A loop proline, flanked by a phenylalanine and a leucine, sits where a designed nanobody meets the CUB domain of human Kremen protein 1. Every structure and every effect on binding described here is computed, not measured.

Target: CGGNYSAMSSVVYSPDFPDTYATGRVCYWTIRVPGASHIHFSFPLFDIRDSADMVELLDGYTHRVLARFHGRSRPPLSFNVSLDFVILYFFSDRINQAQGFAVLYQAV

Starting binder: EVQLLESGGGEVQPGGSLRLSCAASGFPFSIHFMSWYRQAPGKQREWVSTIYLEDVTKYAESVKGRFTISRDNAKNTLYLQMSSLRAEDTAVYYCAAYDLGRIASSSELEESYAYWGQGTLVTVKP

Backbone model:
């Protein structure tokens, strides 16, 4: 699971979507839109179990964690990141599952 | 104001086909999740199918392989192509649009965050 995205906007789904995500997943997506001043994110669906499963956004250049979301710390409806290169990670543990997430991004 | 207007219902013989349409206005159609539900007389409303973004779809087991959900973003219209119809498919069919600003989990798709149409009746003769 994972992929590389360079379109001005798209949607990234958790693995197996719209079915529940499998246990033991580690997924990695790159979102790189050279020339963008920022990337706008929104999560129209975020159904992640507890704190053991999580979604992370990383700075694509430094790999520093910009945000971490999970069942007890869900993302805001929308937010901006002042970068043109972001990495999205998803980790699921071995036990609990849910439908997952949908994230819309739009580079500006 | 959000409006959803279903059409295409009618009477059909068992094994027949119908295509339902739902004309949408008042919201950014192309970025909303859209669903079909149905309600038979005396029964609870039942989920039929959902179309997500970029044509990702999901179906209830009772209709899988027989119904196809689709959308035309240029016309702001949701469709349900029904085939191999059976008597148990007789129901009023509703389209629904989900308020994406309020959805936090999959359990909330089945509750109070949807806009609903008035419905179109499908009757499959016994």
């Amino acid at each position: 699971c994972g992929g590389n995205y360079s379109a001005m906007s798209s949607v990234v789904y958790s693995p197996d979507f719209p079915d529940t995500y499998a246990t033991g997943r580690v997924c990695y997506w790159t979102i790189r839109v050279p020339g963008a001043s920022h990337i706008h994110f929104s999560f129209p669906l975020f159904d992640i179990r507890d704190s053991a499963d999580m979604v992370e956004l990383l700075d694509g250049y430094t790999h520093r964690v910009l945000a971490r979301f999970h069942g007890r710390s869900r993302p805001p409806l929308s937010f901006n990141v002042s970068l043109d290169f972001v990495i999205l990670y998803f980790f699921s543990d071995r036990i609990n599952q849910a439908q997952g997430f949908a994230v819309l991004y739009q580079a500006v | 104001e959000v409006q959803l207007l279903e059409s295409g219902g009618g009477e059909v013989q068992p094994g027949g086909s119908l295509r339902l349409s739902c004309a949408a206005s008042g919201f950014p159609f192309s970025i909303h999740f859209m669903s079909w539900y149905r309600q038979a007389p005396g029964k609870q409303r039942e989920w039929v199918s959902t179309i997500y973004l970029e044509d990702v779809t999901k179906y209830a087991e009772s209709v899988k392989g027989r119904f196809t959900i689709s959308r035309d973003n240029a016309k702001n219209t949701l469709y349900l192509q029904m085939s191999s119809l059976r008597a148990e498919d007789t129901a009023v069919y509703y389209c629904a649009a989900y308020d994406l600003g309020r959805i936090a989990s999959s359990s909330e798709l089945e509750e109070s965050y949807a806009y609903w149409g008035q419905g179109t009746l499908v009757t499959v003769k016994p």

Numbering runs sequentially along each chain rather than by an antibody scheme. The binder's CDR3 lies along the target loop holding that proline, Pro44, while CDR2 covers target Val11, Tyr13, Phe17 and Pro18. Each variant is made from and compared with the baseline, the best design so far.

## Variant 1: V56I/L100N/I103V

Binder Val56 rests against target Tyr13, Phe17 and Pro18, and Leu100 against target Pro44. Ile103 only grazes target Phe43, Pro44 and Leu45. The predicted result is probably a loss, so the baseline stays. Ile56 keeps the same partners, Asn100 makes little contact, and Val103 meets target Phe46, Arg74 and Pro75. Binder Glu108 gains a salt bridge to target Arg74, but CDR2 loses contacts with target Ser10, Pro18 and Leu104, which may outweigh it.

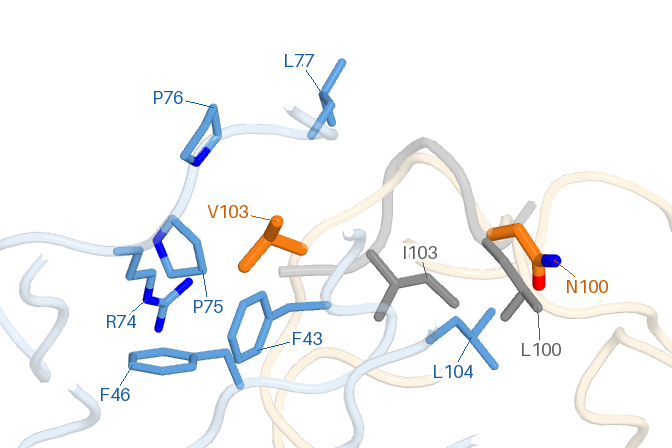
I103V and L100N near target Phe46, Arg74 and Pro75, with the old binder laid onto the new pose, old side chains gray, new ones orange and target residues blue. These views use one predicted model apiece and draw its polar contacts as dashes; the discussion ignores those that don't recur across predictions.

## Variant 2: V56I/S106Y

The same Val56 edit accompanies a tyrosine in place of binder Ser106, which hydrogen-bonds to target Asp47. A large predicted loss follows. The binder has no reliable placement, so contacts cannot explain the result.

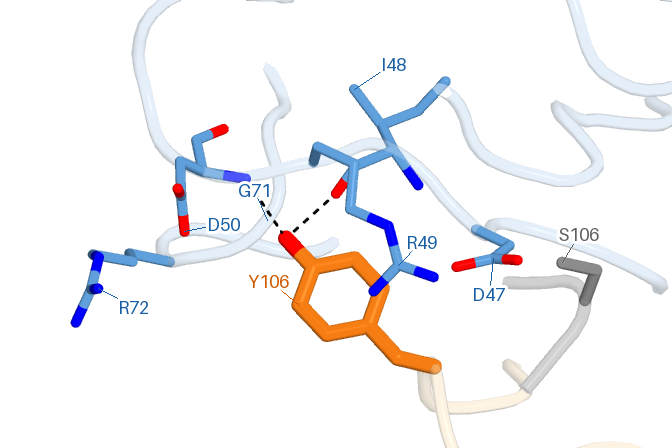
S106Y near target Asp47, Arg49 and Asp50, with the old binder overlaid on the new pose.

## Variant 3: L100N/I103V

Binder Leu100, on target Pro44, and the loosely engaged Ile103 change again, this time with Val56 intact. The predicted gain is large, and this becomes the baseline. Val103 nestles against target Phe43 and Phe46 and makes a backbone hydrogen bond to Arg74, while Asn100 merely brushes target Pro44 and Leu77. Together the edits may let CDR3 seat more closely, though neither is tested alone.

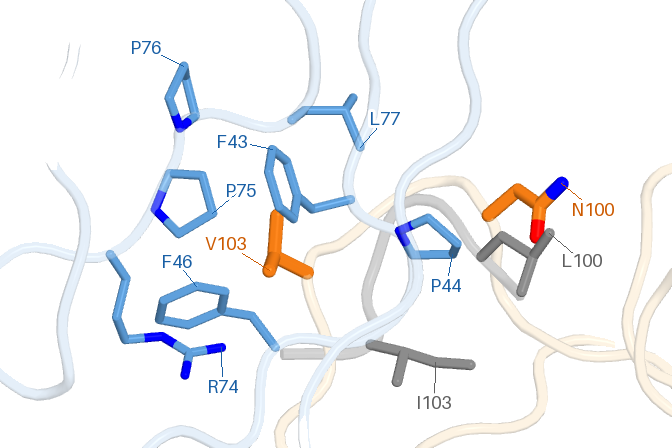
I103V and L100N beside target Phe43, Pro44, Phe46 and Arg74.

## Variant 4: A104M/S107N

Binder Ala104 forms backbone-to-backbone hydrogen bonds with target Pro44 and Phe46. Ser107 touches target Leu45 and hydrogen-bonds to Gln99. Replacing both brings a large predicted loss. Met104 reaches target Leu45 but drops the Pro44 bond, Asn107 loses both of serine's contacts, and Val103 leaves the two target phenylalanines. The larger side chains probably displace CDR3, despite new contacts with target Asp47.

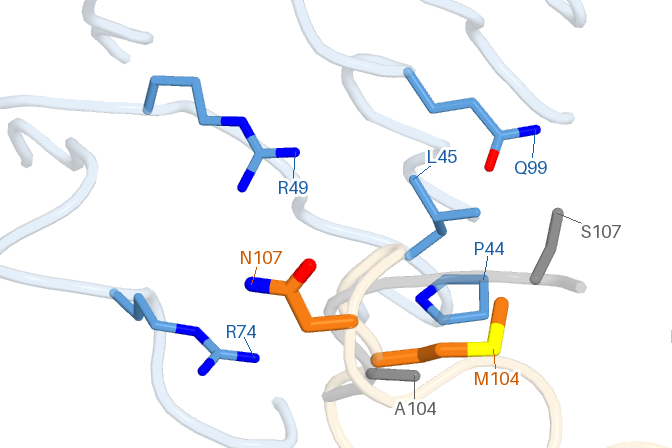
A104M and S107N with target Pro44, Leu45, Arg49 and Gln99.

## Variant 5: Y52L/G101W

Binder Tyr52 lies against target Phe17 and Pro18 and hydrogen-bonds to Gln99, while Gly101 skims target Leu77. The prediction is a large loss. No dependable pose emerges, and either removing the ring or crowding the glycine position could be responsible.

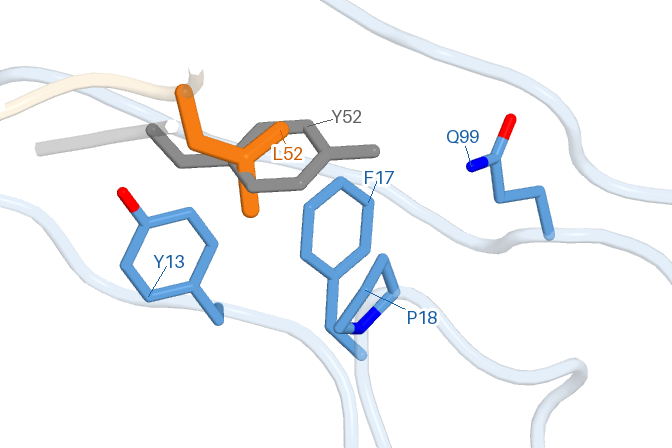
Y52L with target Tyr13, Phe17, Pro18 and Gln99.

## Variant 6: E54L/K58R/S105V

Binder Glu54 hydrogen-bonds to target Ser10 and touches Val11. Lys58 leans on target Pro18, and Ser105 bonds to target Arg74. These edits give a predicted loss. Leu54 and Arg58 preserve the packing, but the nonpolar Leu54 and Val105 side chains cannot make the two hydrogen bonds. Lost packing elsewhere, on target Tyr13 and Phe46, may also contribute.

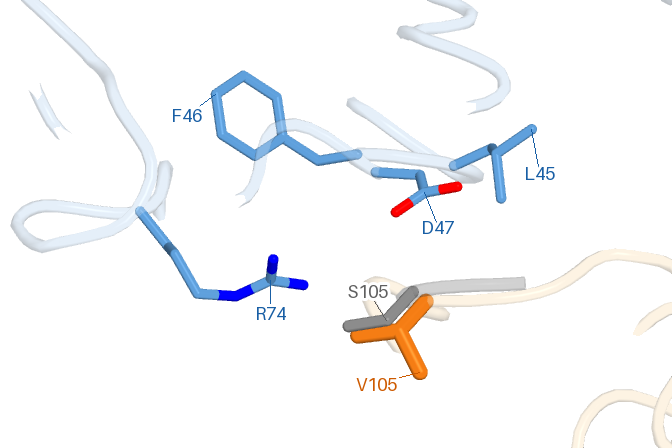
S105V beside target Leu45, Phe46, Asp47 and Arg74.

## Variant 7: Y52F/R102D/S105W

Binder Tyr52 and Ser105 give up the hydroxyls that can bond to target Gln99 and Arg74. Arg102, at the fringe of target Phe43, Pro44 and Leu77, reverses charge. A loss is predicted. Phe52 contacts target Tyr13, Phe17 and Pro18, Trp105 lies against target Arg49 and Arg74, and Asp102 remains peripheral. The added packing apparently fails to offset the missing bonds and Val103's lost contact with target Phe46.

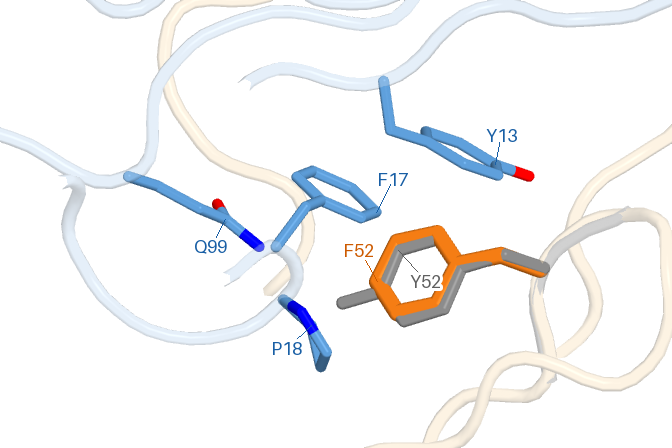
Y52F among target Tyr13, Phe17, Pro18 and Gln99.

## Variant 8: N100L/R102I

Binder Asn100 and Arg102, both in faint contact with target Pro44 and Leu77, turn hydrophobic. The outcome is a predicted loss. Neither replacement engages more closely, while Val103 comes off target Phe43 and Phe46, and binder Leu53 off target Leu104. This suggests an indirect effect through loop shape.

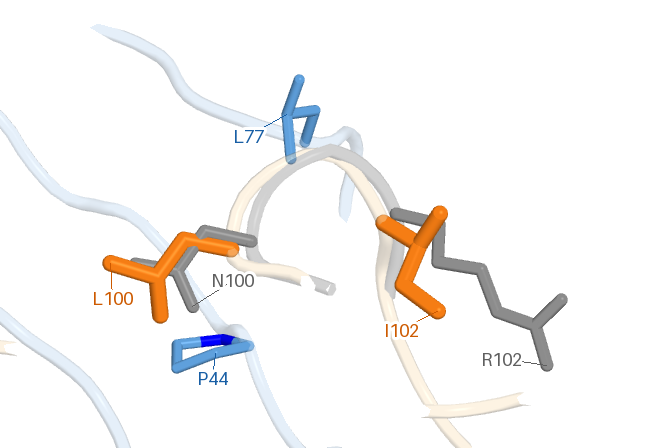
R102I and N100L near target Pro44 and Leu77.

## Variant 9: V56Y/R102L

Binder Val56, now against target Tyr13 and Pro18, becomes aromatic, and the peripheral Arg102 becomes leucine. The pair produces a large predicted loss. The binder's position is uncertain. Tyrosine may be too bulky at 56, but no contacts confirm that.

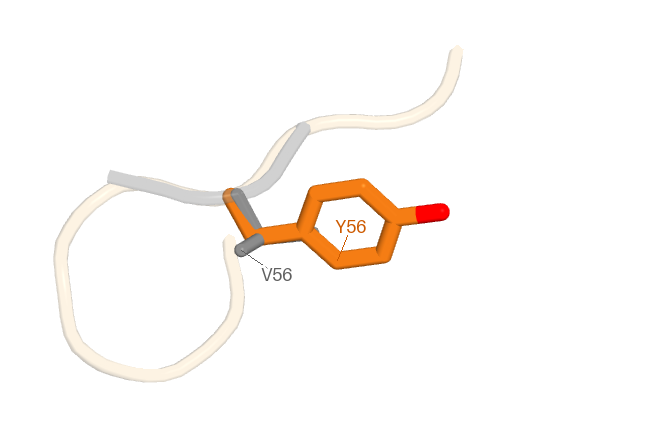
V56Y with the old binder overlaid on the new pose and no target residue close enough to draw.

## Variant 10: E54F/Y98W

Binder Glu54 contacts target Ser10 and Val11, and Tyr98 sits on target Pro44 while hydrogen-bonding to its backbone. Enlarging both leads to a steep predicted loss. With no trustworthy pose, crowding at either position is only a possible explanation.

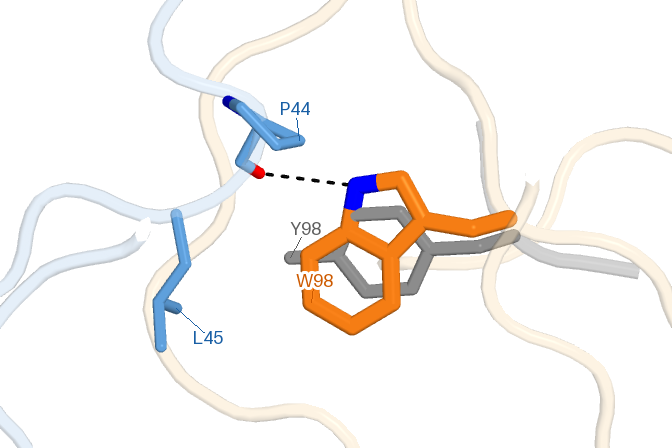
Y98W beside target Pro44 and Leu45.

## Variant 11: Y98F/S105T

Binder Tyr98, bonded to the target Pro44 backbone, loses its hydroxyl, and Ser105, bonded to target Arg74, acquires a methyl group. This yields a predicted gain, and both edits enter the baseline. Phe98 still covers target Pro44, while Thr105 only brushes target Leu45, Phe46, Asp47 and Arg74. Two hydrogen bonds disappear, so the contacts do not explain the gain, but they suggest neither bond is essential.

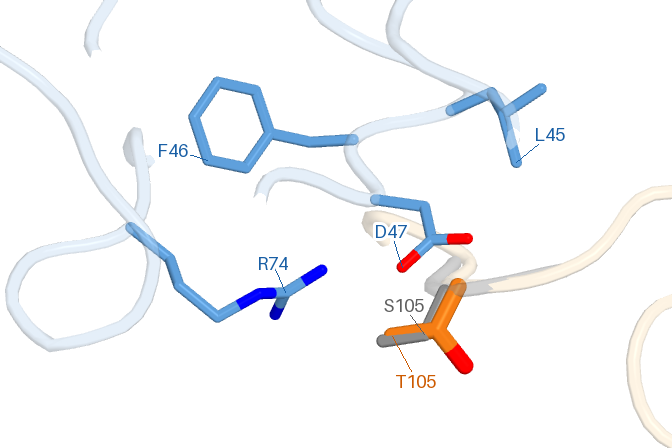
S105T near target Leu45, Phe46, Asp47 and Arg74.

## Variant 12: V56I/R102I/L109G

Binder Val56 touches target Tyr13 and Pro18, Arg102 hardly engages, and Leu109 has no steady target contact. A slight predicted gain carries all three edits into the baseline. Ile56 keeps valine's partners, Ile102 stays marginal and Gly109 makes no lasting contact, leaving the cause unclear. V56I is all that separates variant 1 from the much more favorable variant 3, so its effect may depend on the surrounding sequence or be masked here.

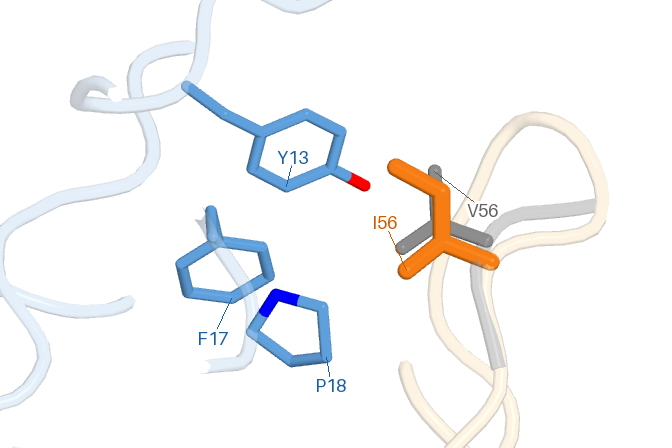
V56I with target Tyr13, Phe17 and Pro18.

## Variant 13: K58I/T105H

Binder Lys58 rests on target Pro18, and Thr105 lightly touches the target around Asp47 and Arg74. The predicted loss is large. No convincing pose remains, so the effect of replacing the flexible, charged lysine cannot be separated from that of adding a ring at 105.

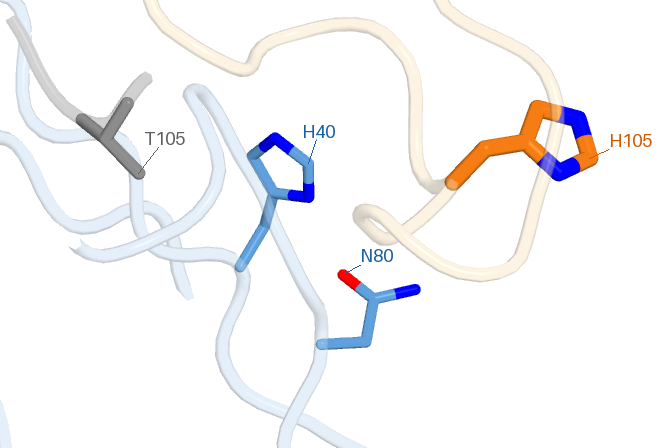
T105H near target His40 and Asn80, with the old binder overlaid on the new pose.

## Variant 14: I31W/Y52R

Binder Ile31 in CDR1 just reaches target Leu104, while Tyr52 engages target Phe17, Pro18 and Gln99. Here too a large loss is predicted. The complex has no well-defined arrangement. Arginine is plausibly a poor substitute for a ring on this nonpolar patch, although Trp31 may share the blame.

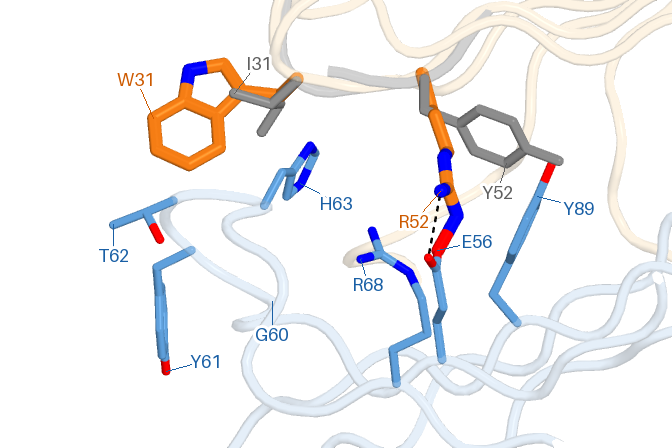
Y52R and I31W near target Glu56, Tyr61, His63 and Tyr89, with the old binder overlaid on the new pose.

## Variant 15: T105E/S106L

Binder Thr105 grazes the target around Asp47 and Arg74, and Ser106 scarcely meets target Leu45. Changing them causes a large predicted loss. The binder cannot be placed with confidence. Repulsion from target Asp47 or excess bulk at binder position 106 is conceivable, but neither is established.

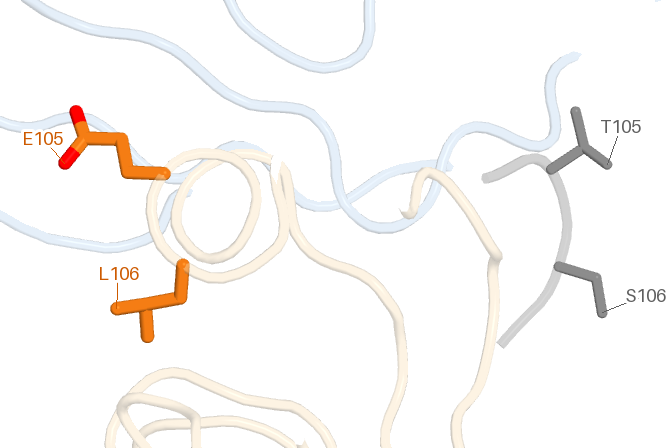
T105E and S106L with the old binder overlaid on the new pose and no target residue within drawing distance.

## Variant 16: Y52V/A104W

Binder Tyr52, on target Phe17 and Pro18, shrinks, while Ala104, paired with the backbone of target Pro44 and Phe46, grows. The variant shows a heavy predicted loss. Its pose is unresolved, perhaps because the edits disturb both main contact patches at once.

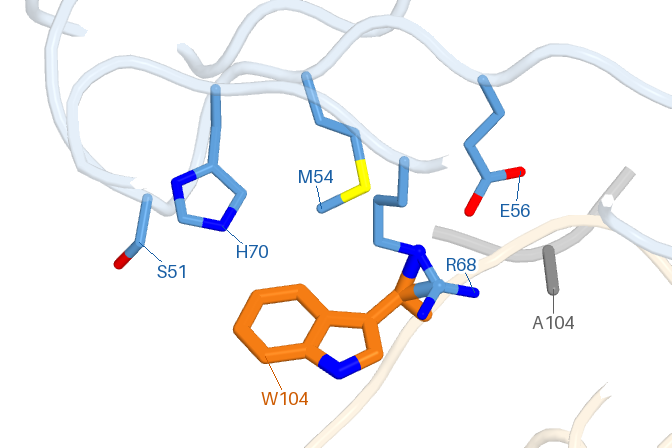
A104W near target Met54, Arg68 and His70, with the old binder overlaid on the new pose.

## Variant 17: F33M/E54D

Binder Phe33 contacts target Ala102, and Glu54 bonds to target Ser10 while touching Val11. The result is a large predicted loss. Met33 meets target Pro44 instead, and Asp54 lies against target Val11 and Tyr13 without the Ser10 bond. Aspartate may be too short to reach, though the missing ring at 33 could matter as much.

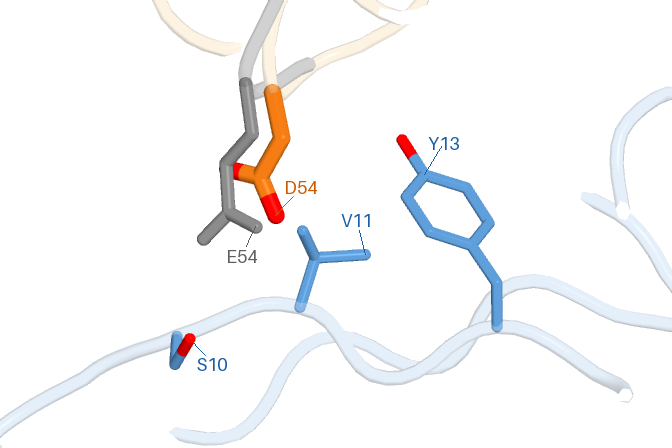
E54D beside target Ser10, Val11 and Tyr13.

## Variant 18: I102R/V103I

Two binder positions revert to their starting residues. Ile102 is peripheral, whereas Val103 contacts target Phe43, Phe46 and Leu77 and makes a backbone hydrogen bond to Arg74. Predicted binding is essentially unchanged, and the baseline stays. Arg102 remains marginal. Ile103 adds target Leu45, Pro75 and Pro76 but loses the Arg74 bond, and binder Tyr52 loses its bond to target Gln99 as Ser107 gains a backbone one. These exchanges may roughly cancel.

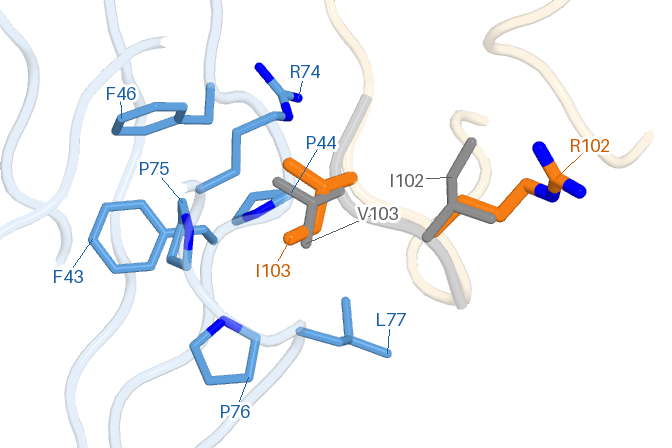
V103I and I102R among target Phe43, Phe46, Pro75 and Leu77.

## The final design

The best design is variant 12, a large predicted gain over the start, with a confidently modelled interface. It carries V56I/Y98F/L100N/R102I/I103V/S105T/L109G.

Final binder: EVQLLESGGGEVQPGGSLRLSCAASGFPFSIHFMSWYRQAPGKQREWVSTIYLEDITKYAESVKGRFTISRDNAKNTLYLQMSSLRAEDTAVYYCAAFDNGIVATSSEGEESYAYWGQGTLVTVKP

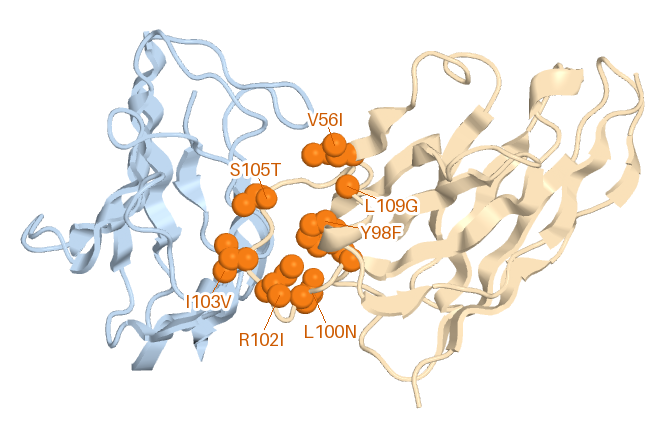
The final complex, with the target pale blue, the binder pale orange and side chains that differ from the start as orange spheres.

## What the target wants

The predictions favor a binder that holds two patches, although edits come in groups and individual preferences are inferred. In CDR2, they favor a tyrosine at 52 spanning target Phe17, Pro18 and Gln99, and a glutamate at 54 long enough to reach target Ser10. Binder Leu53, Lys58 and a valine or isoleucine at 56 supply the surrounding packing, with Phe33 of CDR1 on target Ala102.

In CDR3, they favor phenylalanine at 98 over target Pro44 and a branched aliphatic residue at 103 against target Phe43 and Phe46. Small binder residues complete the fit, with Ala104 pairing backbone to backbone and Ser107 bonding to target Gln99. Asparagine appears preferable to leucine at binder position 100 despite making little contact, while 102 accepts arginine or isoleucine.

The predictions disfavor variants that replace binder Tyr52 or Glu54, or put bulky side chains at 104 through 106. Small changes that keep CDR3 seated along the target loop fare best.